An arginine stands among the mostly nonpolar side chains of a helix in the target, a phosphoribosyltransferase domain-containing protein from Sphingobium. That helix, together with nearby strands and loops, forms the site for a 65-residue minibinder. All structures and binding effects described here are predictions, with no measurements behind them.

Target sequence: MTGFGIGLGSNVTARPETPLMLAARLMLRAIRAAGYEEGATIVPVPSGTHTRPGSDFVGGRIARVIEIRDPNFASAPLLHFARSVPRTAAGRRRTETALRVNLRASAMIPSKRRVILLDDVMTTGAHLRAAAGFLAERGIRVDDAFVVARQAVNCPENMFNVPVLDL

Starting binder: MVKVYSVISPLSKENMEKIEEEWKKGKREVKLLVKDFEGEEVYLYVYFDKNSSPSSPLELVLFRP

Predicted starting complex, target first:
Amino acid sequence: MTGFGIGLGSNVTARPETPLMLAARLMLRAIRAAGYEEGATIVPVPSGTHTRPGSDFVGGRIARVIEIRDPNFASAPLLHFARSVPRTAAGRRRTETALRVNLRASAMIPSKRRVILLDDVMTTGAHLRAAAGFLAERGIRVDDAFVVARQAVNCPENMFNVPVLDL
Amino acid sequence: MVKVYSVISPLSKENMEKIEEEWKKGKREVKLLVKDFEGEEVYLYVYFDKNSSPSSPLELVLFRP
Repeated sequence: MTGFGIGLGSNVTARPETPLMLAARLMLRAIRAAGYEEGATIVPVPSGTHTRPGSDFVGGRIARVIEIRDPNFASAPLLHFARSVPRTAAGRRRTETALRVNLRASAMIPSKRRVILLDDVMTTGAHLRAAAGFLAERGIRVDDAFVVARQAVNCPENMFNVPVLDL
Repeated sequence: MVKVYSVISPLSKENMEKIEEEWKKGKREVKLLVKDFEGEEVYLYVYFDKNSSPSSPLELVLFRP
């Protein structure tokens, strides 16, 4: 749509939505549809290589964009791993317990508002359960988690209409 | 108990098999056409490096068709 708005500036062509902006927009819509219209604290689950507080990771990027788009949400990328967690390409998957004991918080997680978890992909839910357990140990209850993609647990008759899973 | 919501519809067995097949072939990228949670089509790109796998990919990227 590059021809419209020539010479006016105020009606310039629409900018393409970046993949990050799309993921965050859809995530925000899912979060609000689940009953969080008034906001929440978003705790993104650290990537396996996120071992330094404040360093960049995919969940943190998504949470940041959500916060920018809707200031009722607060991004709290305060979890990291003490030691790097290898991807499963070369080894066995980590258990929930191993992940949980490897988690650290770089600051007190704000919990005056409802707390939700965020991640990019879920297969077994071990990372989400580890993060939820870690927070529960610190008196922080999480009822809902949001991911970009997950593997179907069972083969339901209609795979496309089963977006929610109880862990 | 934590309820998990996904932005895209859960990946089917067929989708997972395609991802695994391409990964075994050494592909660094797999493109799928899937649906978001509202039923609208979206491209899902799954990226790999030498240390990643279908259960722990390097990156997931969404694009509109």

The arginine is the target's R29, which meets the binder's loop residues F37 and E38. The binder's first strand and the loop after it form backbone hydrogen bonds along the target's D143 to A152 stretch, while its fourth strand rests against the target's P19, L22, A23 and V121. Each trial mutates the working design, the best version so far, and is compared with it.

Trial 1 makes S55→E in a binder loop, where serine hydrogen bonds to the target's T88. Predicted affinity is essentially unchanged, and the mutation is not kept. Glutamate gives up the hydrogen bond and only grazes the target's T123, which suggests that this bond contributes little.

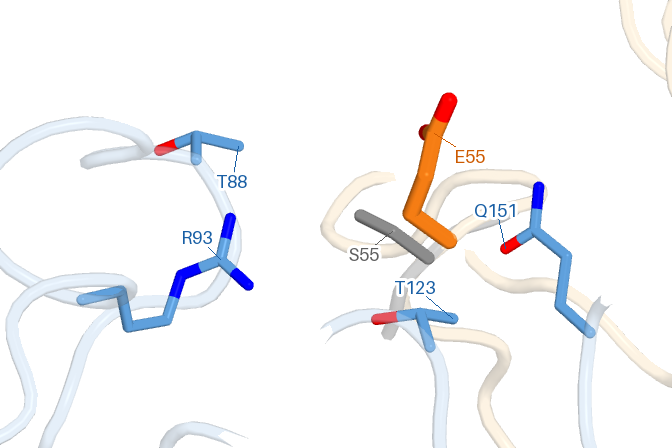
S55→E near the target's T88 and T123, with the old side chain in gray, the new one in orange and target residues in blue. Throughout, dashed lines are the polar contacts of just the one model drawn; the discussion ignores those that don't recur across predictions.

Trial 2 combines two loop mutations, I8→V and E38→K. I8 makes a backbone hydrogen bond with the target's V148 and rests against A149, while E38 forms a salt bridge with R29. The variant is predicted to bind worse and is dropped. Valine preserves the isoleucine's contacts, but lysine puts a positive charge against R29, and the binder's S56 loses touch with the target's R87. Charge repulsion is a plausible cause, though this pair cannot separate the two mutations.

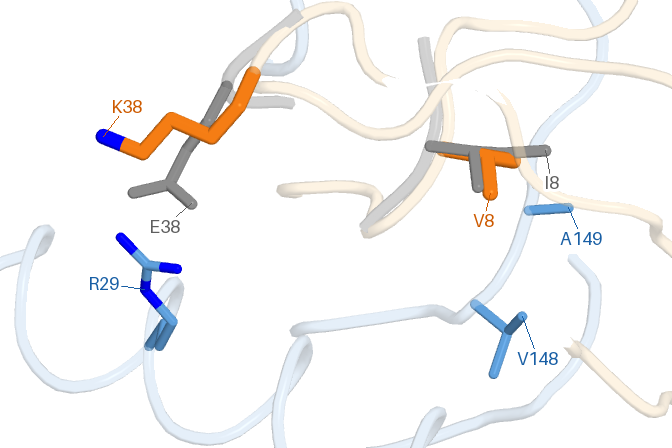
I8→V and E38→K with the target's R29, V148 and A149.

Trial 3 pairs F37→Y with N51→I, also in loops. F37 lies against the target's R29 and A30, whereas N51 only brushes R87, T88 and A89. Predicted affinity decreases sharply, so neither is kept. Tyrosine retains both helix contacts and isoleucine remains peripheral, but the binder's S6 and S56 lose contact with the target's R150 and R87, respectively. The added hydroxyl may fit poorly, or isoleucine may reshape its loop; the contacts do not settle it.

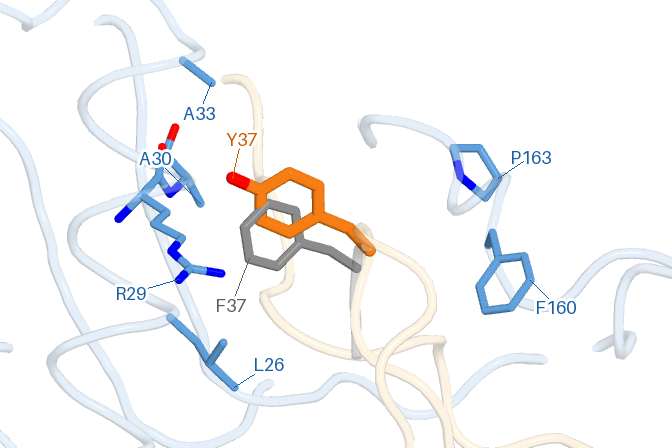
F37→Y beside the target's L26, R29 and A30.

Trial 4 introduces Y5→M and I8→M. On the first strand, Y5 touches the target's A34, D144, F146 and V164 and hydrogen bonds to D144, while I8 sits against A149. The modelled interaction gets much weaker, and the pair is discarded. Both methionines maintain the backbone pairing, but M5 lacks the D144 hydrogen bond and the V164 contact. Those losses need not be the cause: two flexible side chains may also be costly to order along this segment.

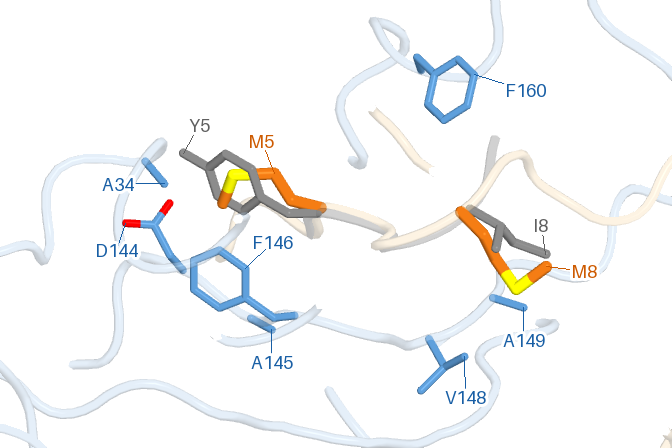
Y5→M and I8→M with the target's A34, D144, F146 and A149.

Trial 5 makes S9→E and L60→V. The loop residue S9 touches the target's F160 and hydrogen bonds to its backbone, and L60, on the fourth strand, contacts the target's V121. Predicted affinity increases, and both mutations enter the working design. E9 has no lasting target contact, while V60 still reaches V121. The contacts do not explain the gain. Valine's preference for strands or glutamate's charge could help, but neither can be credited alone.

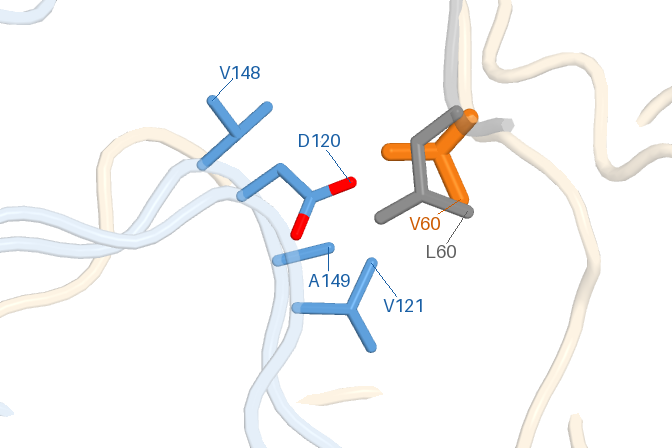
L60→V near the target's D120, V121 and V148.

Trial 6 tests M1→R at the binder's amino terminus, where methionine leans on the target's D166. The variant is predicted to bind about as well, and M1 stays. Arginine only skims the target's D143 and L167 and forms no salt bridge. A chain end may be too mobile to profit from the acidic residues nearby.

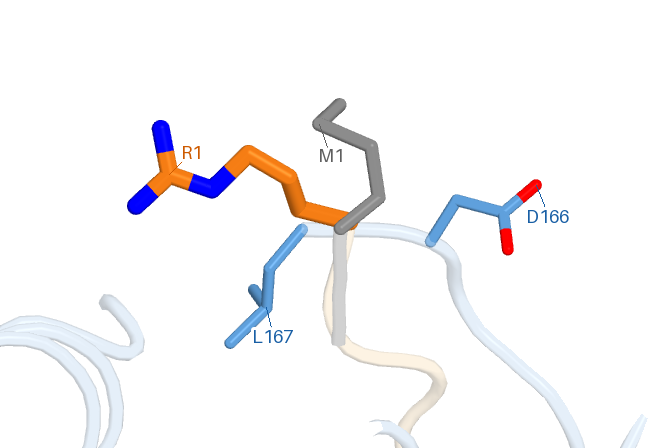
M1→R beside the target's D166 and L167.

Trial 7 makes P10→S in the loop after the first strand, where proline rests against the target's R150. This mutation is expected to reduce affinity greatly and is not adopted. Serine finds no stable partner on the target. Proline's ring both supplies a nonpolar surface and restricts the backbone, so it probably helps hold this loop in a shape that suits the target.

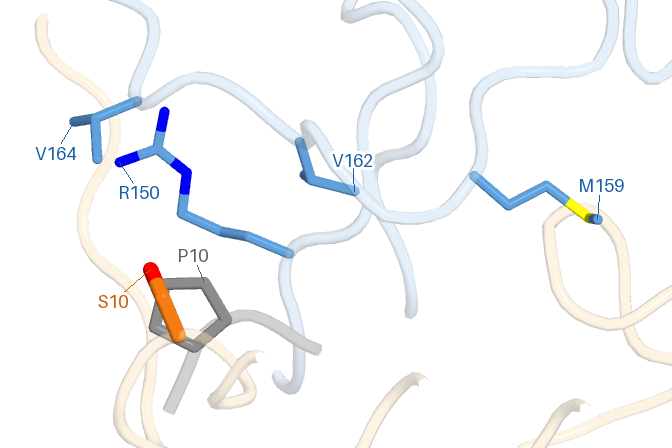
P10→S with the target's R150, V162 and V164.

Trial 8 tests Y5→I. In the working design, the tyrosine contacts the target's A34, D144 and F146 and hydrogen bonds to D144. The modelled interaction holds about steady, and Y5 remains. Isoleucine keeps only the F146 contact and the backbone bonds to A145 and V147. The tyrosine's hydrogen bond therefore seems dispensable, at least when a branched, strand-favoring residue takes its place, so its loss alone is unlikely to explain trial 4.

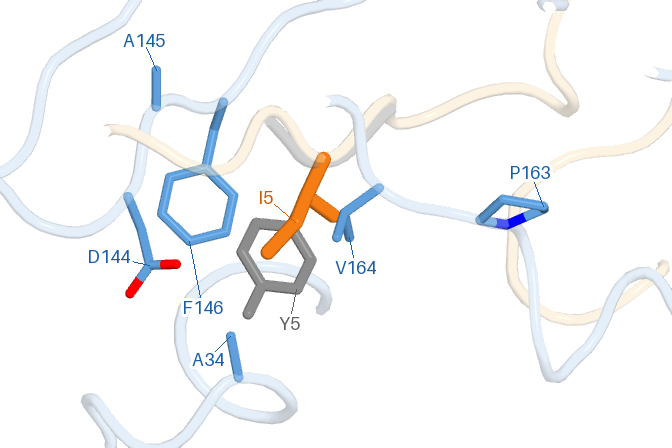
Y5→I among the target's A34, D144, A145 and F146.

Trial 9 combines the loop mutations L11→E and R64→M. L11 makes a backbone hydrogen bond with the target's R150, while R64 lies against the target's L22, close to the like charge of R25. Predicted affinity decreases steeply, and the working design stands. The binder can no longer be placed reliably on the target, so there are no new contacts to interpret and no basis for blaming one mutation.

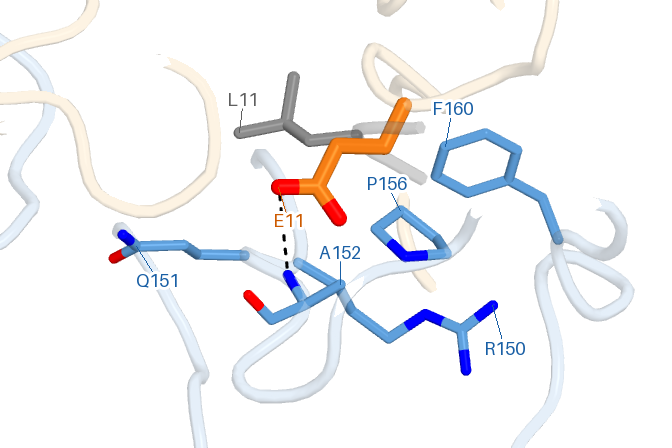
L11→E near the target's R150, Q151 and A152.

Trial 10 makes E38→K alone, replacing the salt bridge partner of the target's R29. The variant is predicted to bind worse, so E38 stays. Lysine again brings positive charge close to R29, and a new contact between the binder's P57 and the target's V121 does not compensate. With the mutation isolated, turning an attraction into a repulsion becomes the likely explanation.

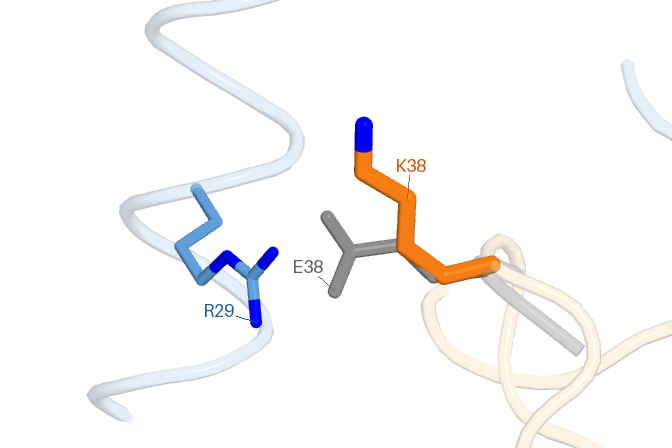
E38→K beside the target's R29.

Trial 11 pairs K3→E with E38→A. On the first strand, K3 bonds through its backbone to the target's D143 and A145 and touches V164; E38 pairs with R29. The modelled interaction gets weaker, and both are set aside. E3 keeps the backbone bonds but loses V164, A38 hardly reaches R29, and the binder's M1 leaves the target's D166. Losing the salt bridge fits trial 10, although placing glutamate near the target's aspartates could also hurt.

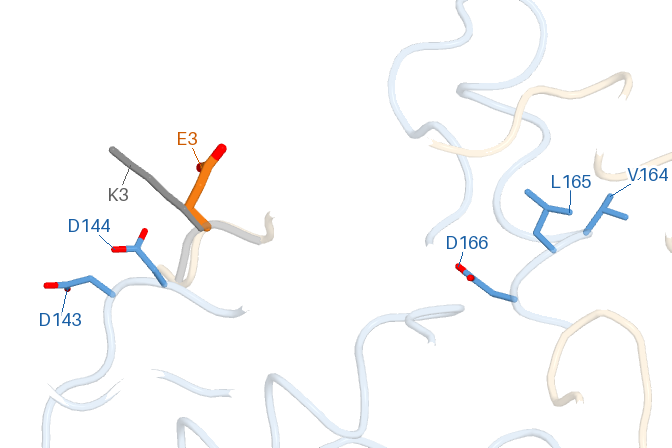
K3→E with the target's D143, D144, V164 and D166.

Trial 12 makes F63→Q on the fourth strand, where phenylalanine rests on the target's P19. The mutation is expected to enhance affinity and joins S9→E and L60→V in the working design. Glutamine gives up P19 and makes only glancing contact with the target's L22, so no new interaction accounts for the gain. A polar side chain may simply suit this position better than a large aromatic ring.

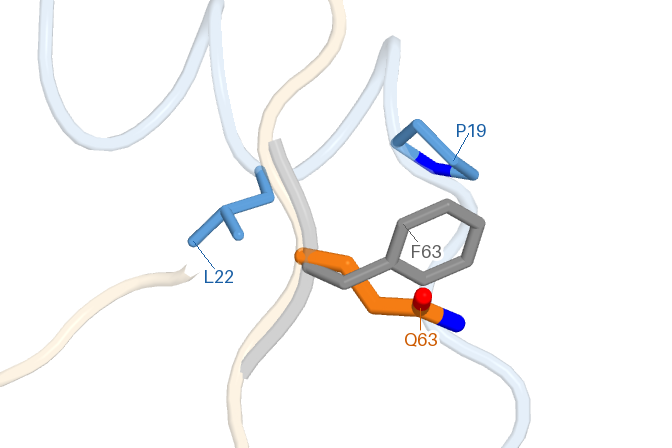
F63→Q near the target's P19 and L22.

Trial 13 combines S52→A and R64→Q. The loop residue S52 scarcely meets the target's R87, while R64 lies on L22 near both R25 and R29. The variant is predicted to bind far worse and is dropped. Alanine still brushes R87 and glutamine still touches L22, but the binder shifts on the target. Removing an apparent repulsion brings no net benefit here, perhaps because R64 helps position the binder, though S52→A may contribute.

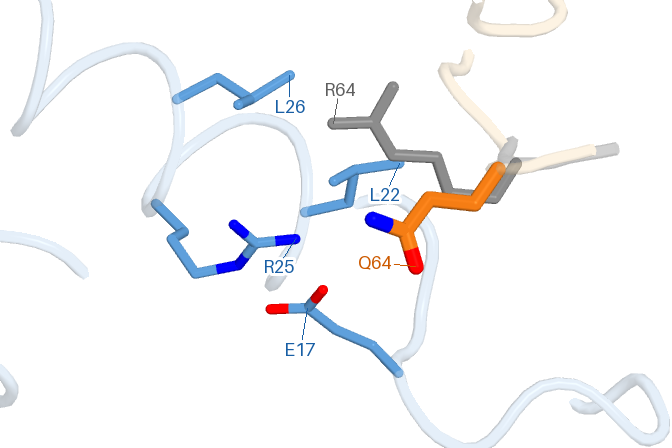
R64→Q with the target's E17, L22 and R25.

Trial 14 tests F37→P, replacing the ring that lies against the target's R29 and A30. Predicted affinity decreases by a wide margin, and F37 is retained. Proline loses both contacts and only grazes the target's F160. Elsewhere, the binder's P57 gains contact with V121 and its R64 is no longer close to R29. Proline probably offers too little surface to cover the helix, and it may distort the loop as well.

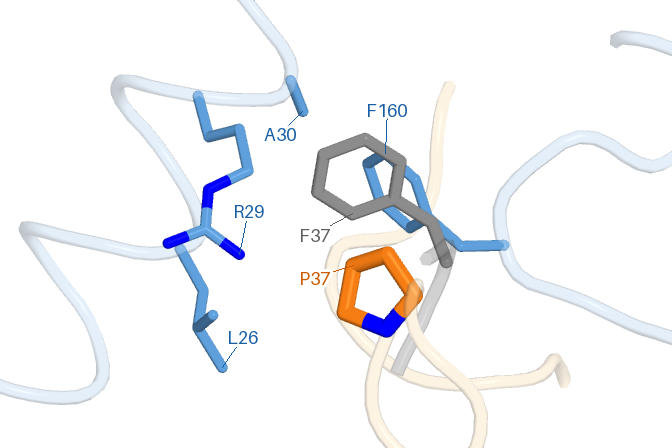
F37→P with the target's L26, R29, A30 and F160.

Trial 15 makes M16→L and R64→L. M16, in the binder's helix, touches the target's Q151, and R64 rests on L22 near R25 and R29. The modelled interaction gets far weaker, so neither is carried forward. L16 has no persistent contact, L64 keeps L22, and the binder again shifts. Every variant lacking R64 has a shifted or uncertain placement, which suggests a role for the arginine, but each also carries a second mutation.

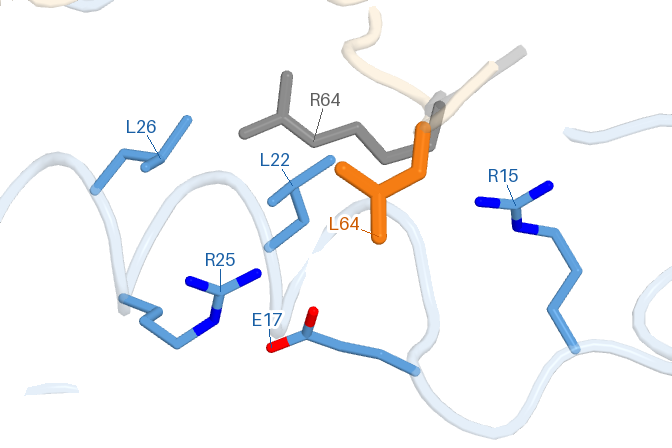
R64→L near the target's E17, L22, R25 and L26.

Trial 16 tests E9→A, at a loop position where glutamate has no stable target partner. The mutation is expected to reduce affinity, and E9 stays. Alanine has no such partner either, so direct contacts cannot explain the difference. Glutamate may act through longer-range electrostatics or through the loop's shape, which would also fit trial 5.

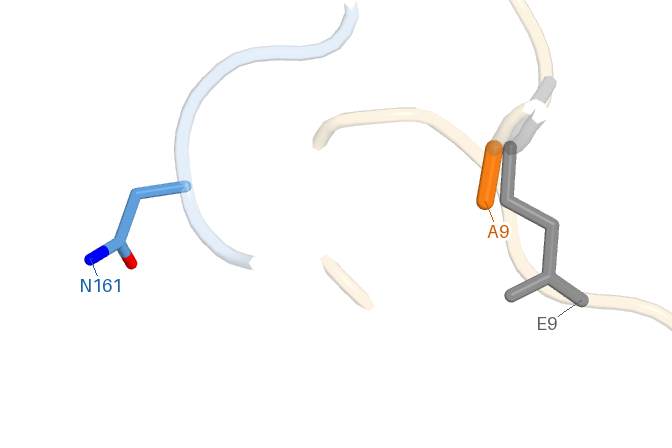
E9→A near the target's N161.

Trial 17 makes S6→G on the first strand, where serine touches the target's R150 and forms a backbone hydrogen bond with P163. Predicted affinity stays about level, and S6 is kept. Glycine only lightly contacts the target's V147, V148, R150 and P163, while the binder's V4 gains a backbone hydrogen bond to R150. That new bond may offset what is lost.

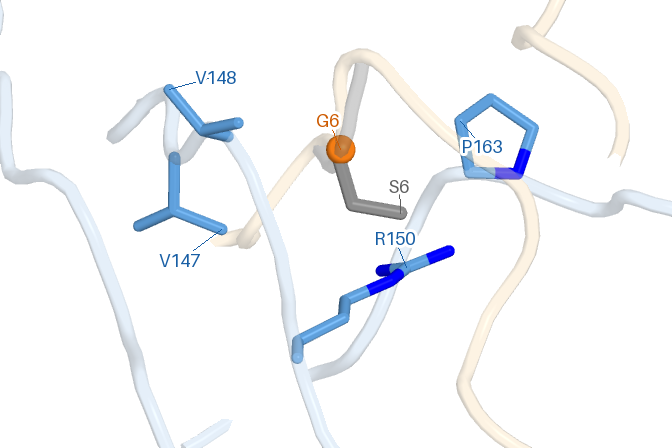
S6→G among the target's V147, V148, R150 and P163.

The best design overall is the working design from trial 12. It carries S9→E, L60→V and F63→Q, has a confidently modelled interface, and is predicted to bind far better than the starting binder.

Final binder: MVKVYSVIEPLSKENMEKIEEEWKKGKREVKLLVKDFEGEEVYLYVYFDKNSSPSSPLEVVLQRP

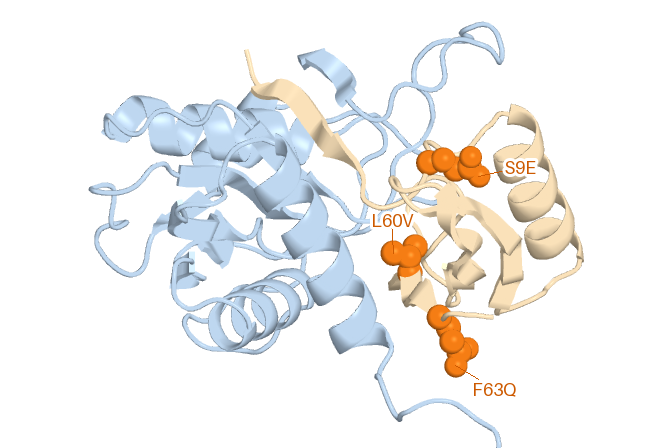
The final complex, with the target in pale blue, the binder in pale orange and the side chains from S9→E, L60→V and F63→Q as orange spheres.

Against this target, the predictions favor a binder whose first strand and following loop pair with the target's backbone from D143 to A152. Nonpolar side chains accompany that pairing: the binder's V4 meets the target's M122 and L128, and its V7 meets L26 and M27, while its L62 covers L22 and A23, although none of these three is varied here. Single mutations support a rigid proline at binder position 10 against the target's R150, phenylalanine at 37 over R29 and A30, and an acidic residue at 38 to pair with R29. They also favor glutamate over alanine at 9 and glutamine over phenylalanine at 63, for reasons the contacts leave open. Valine suffices at 60, tyrosine or isoleucine serves at 5, and positions 1, 6 and 55 tolerate the replacements tried.

The predictions argue against a positive charge at binder position 38, serine at 10 and proline at 37. On the less certain evidence of paired mutations, they also discourage methionines at both 5 and 8, and replacing R64, however unfavorable its charge looks beside the target's arginines.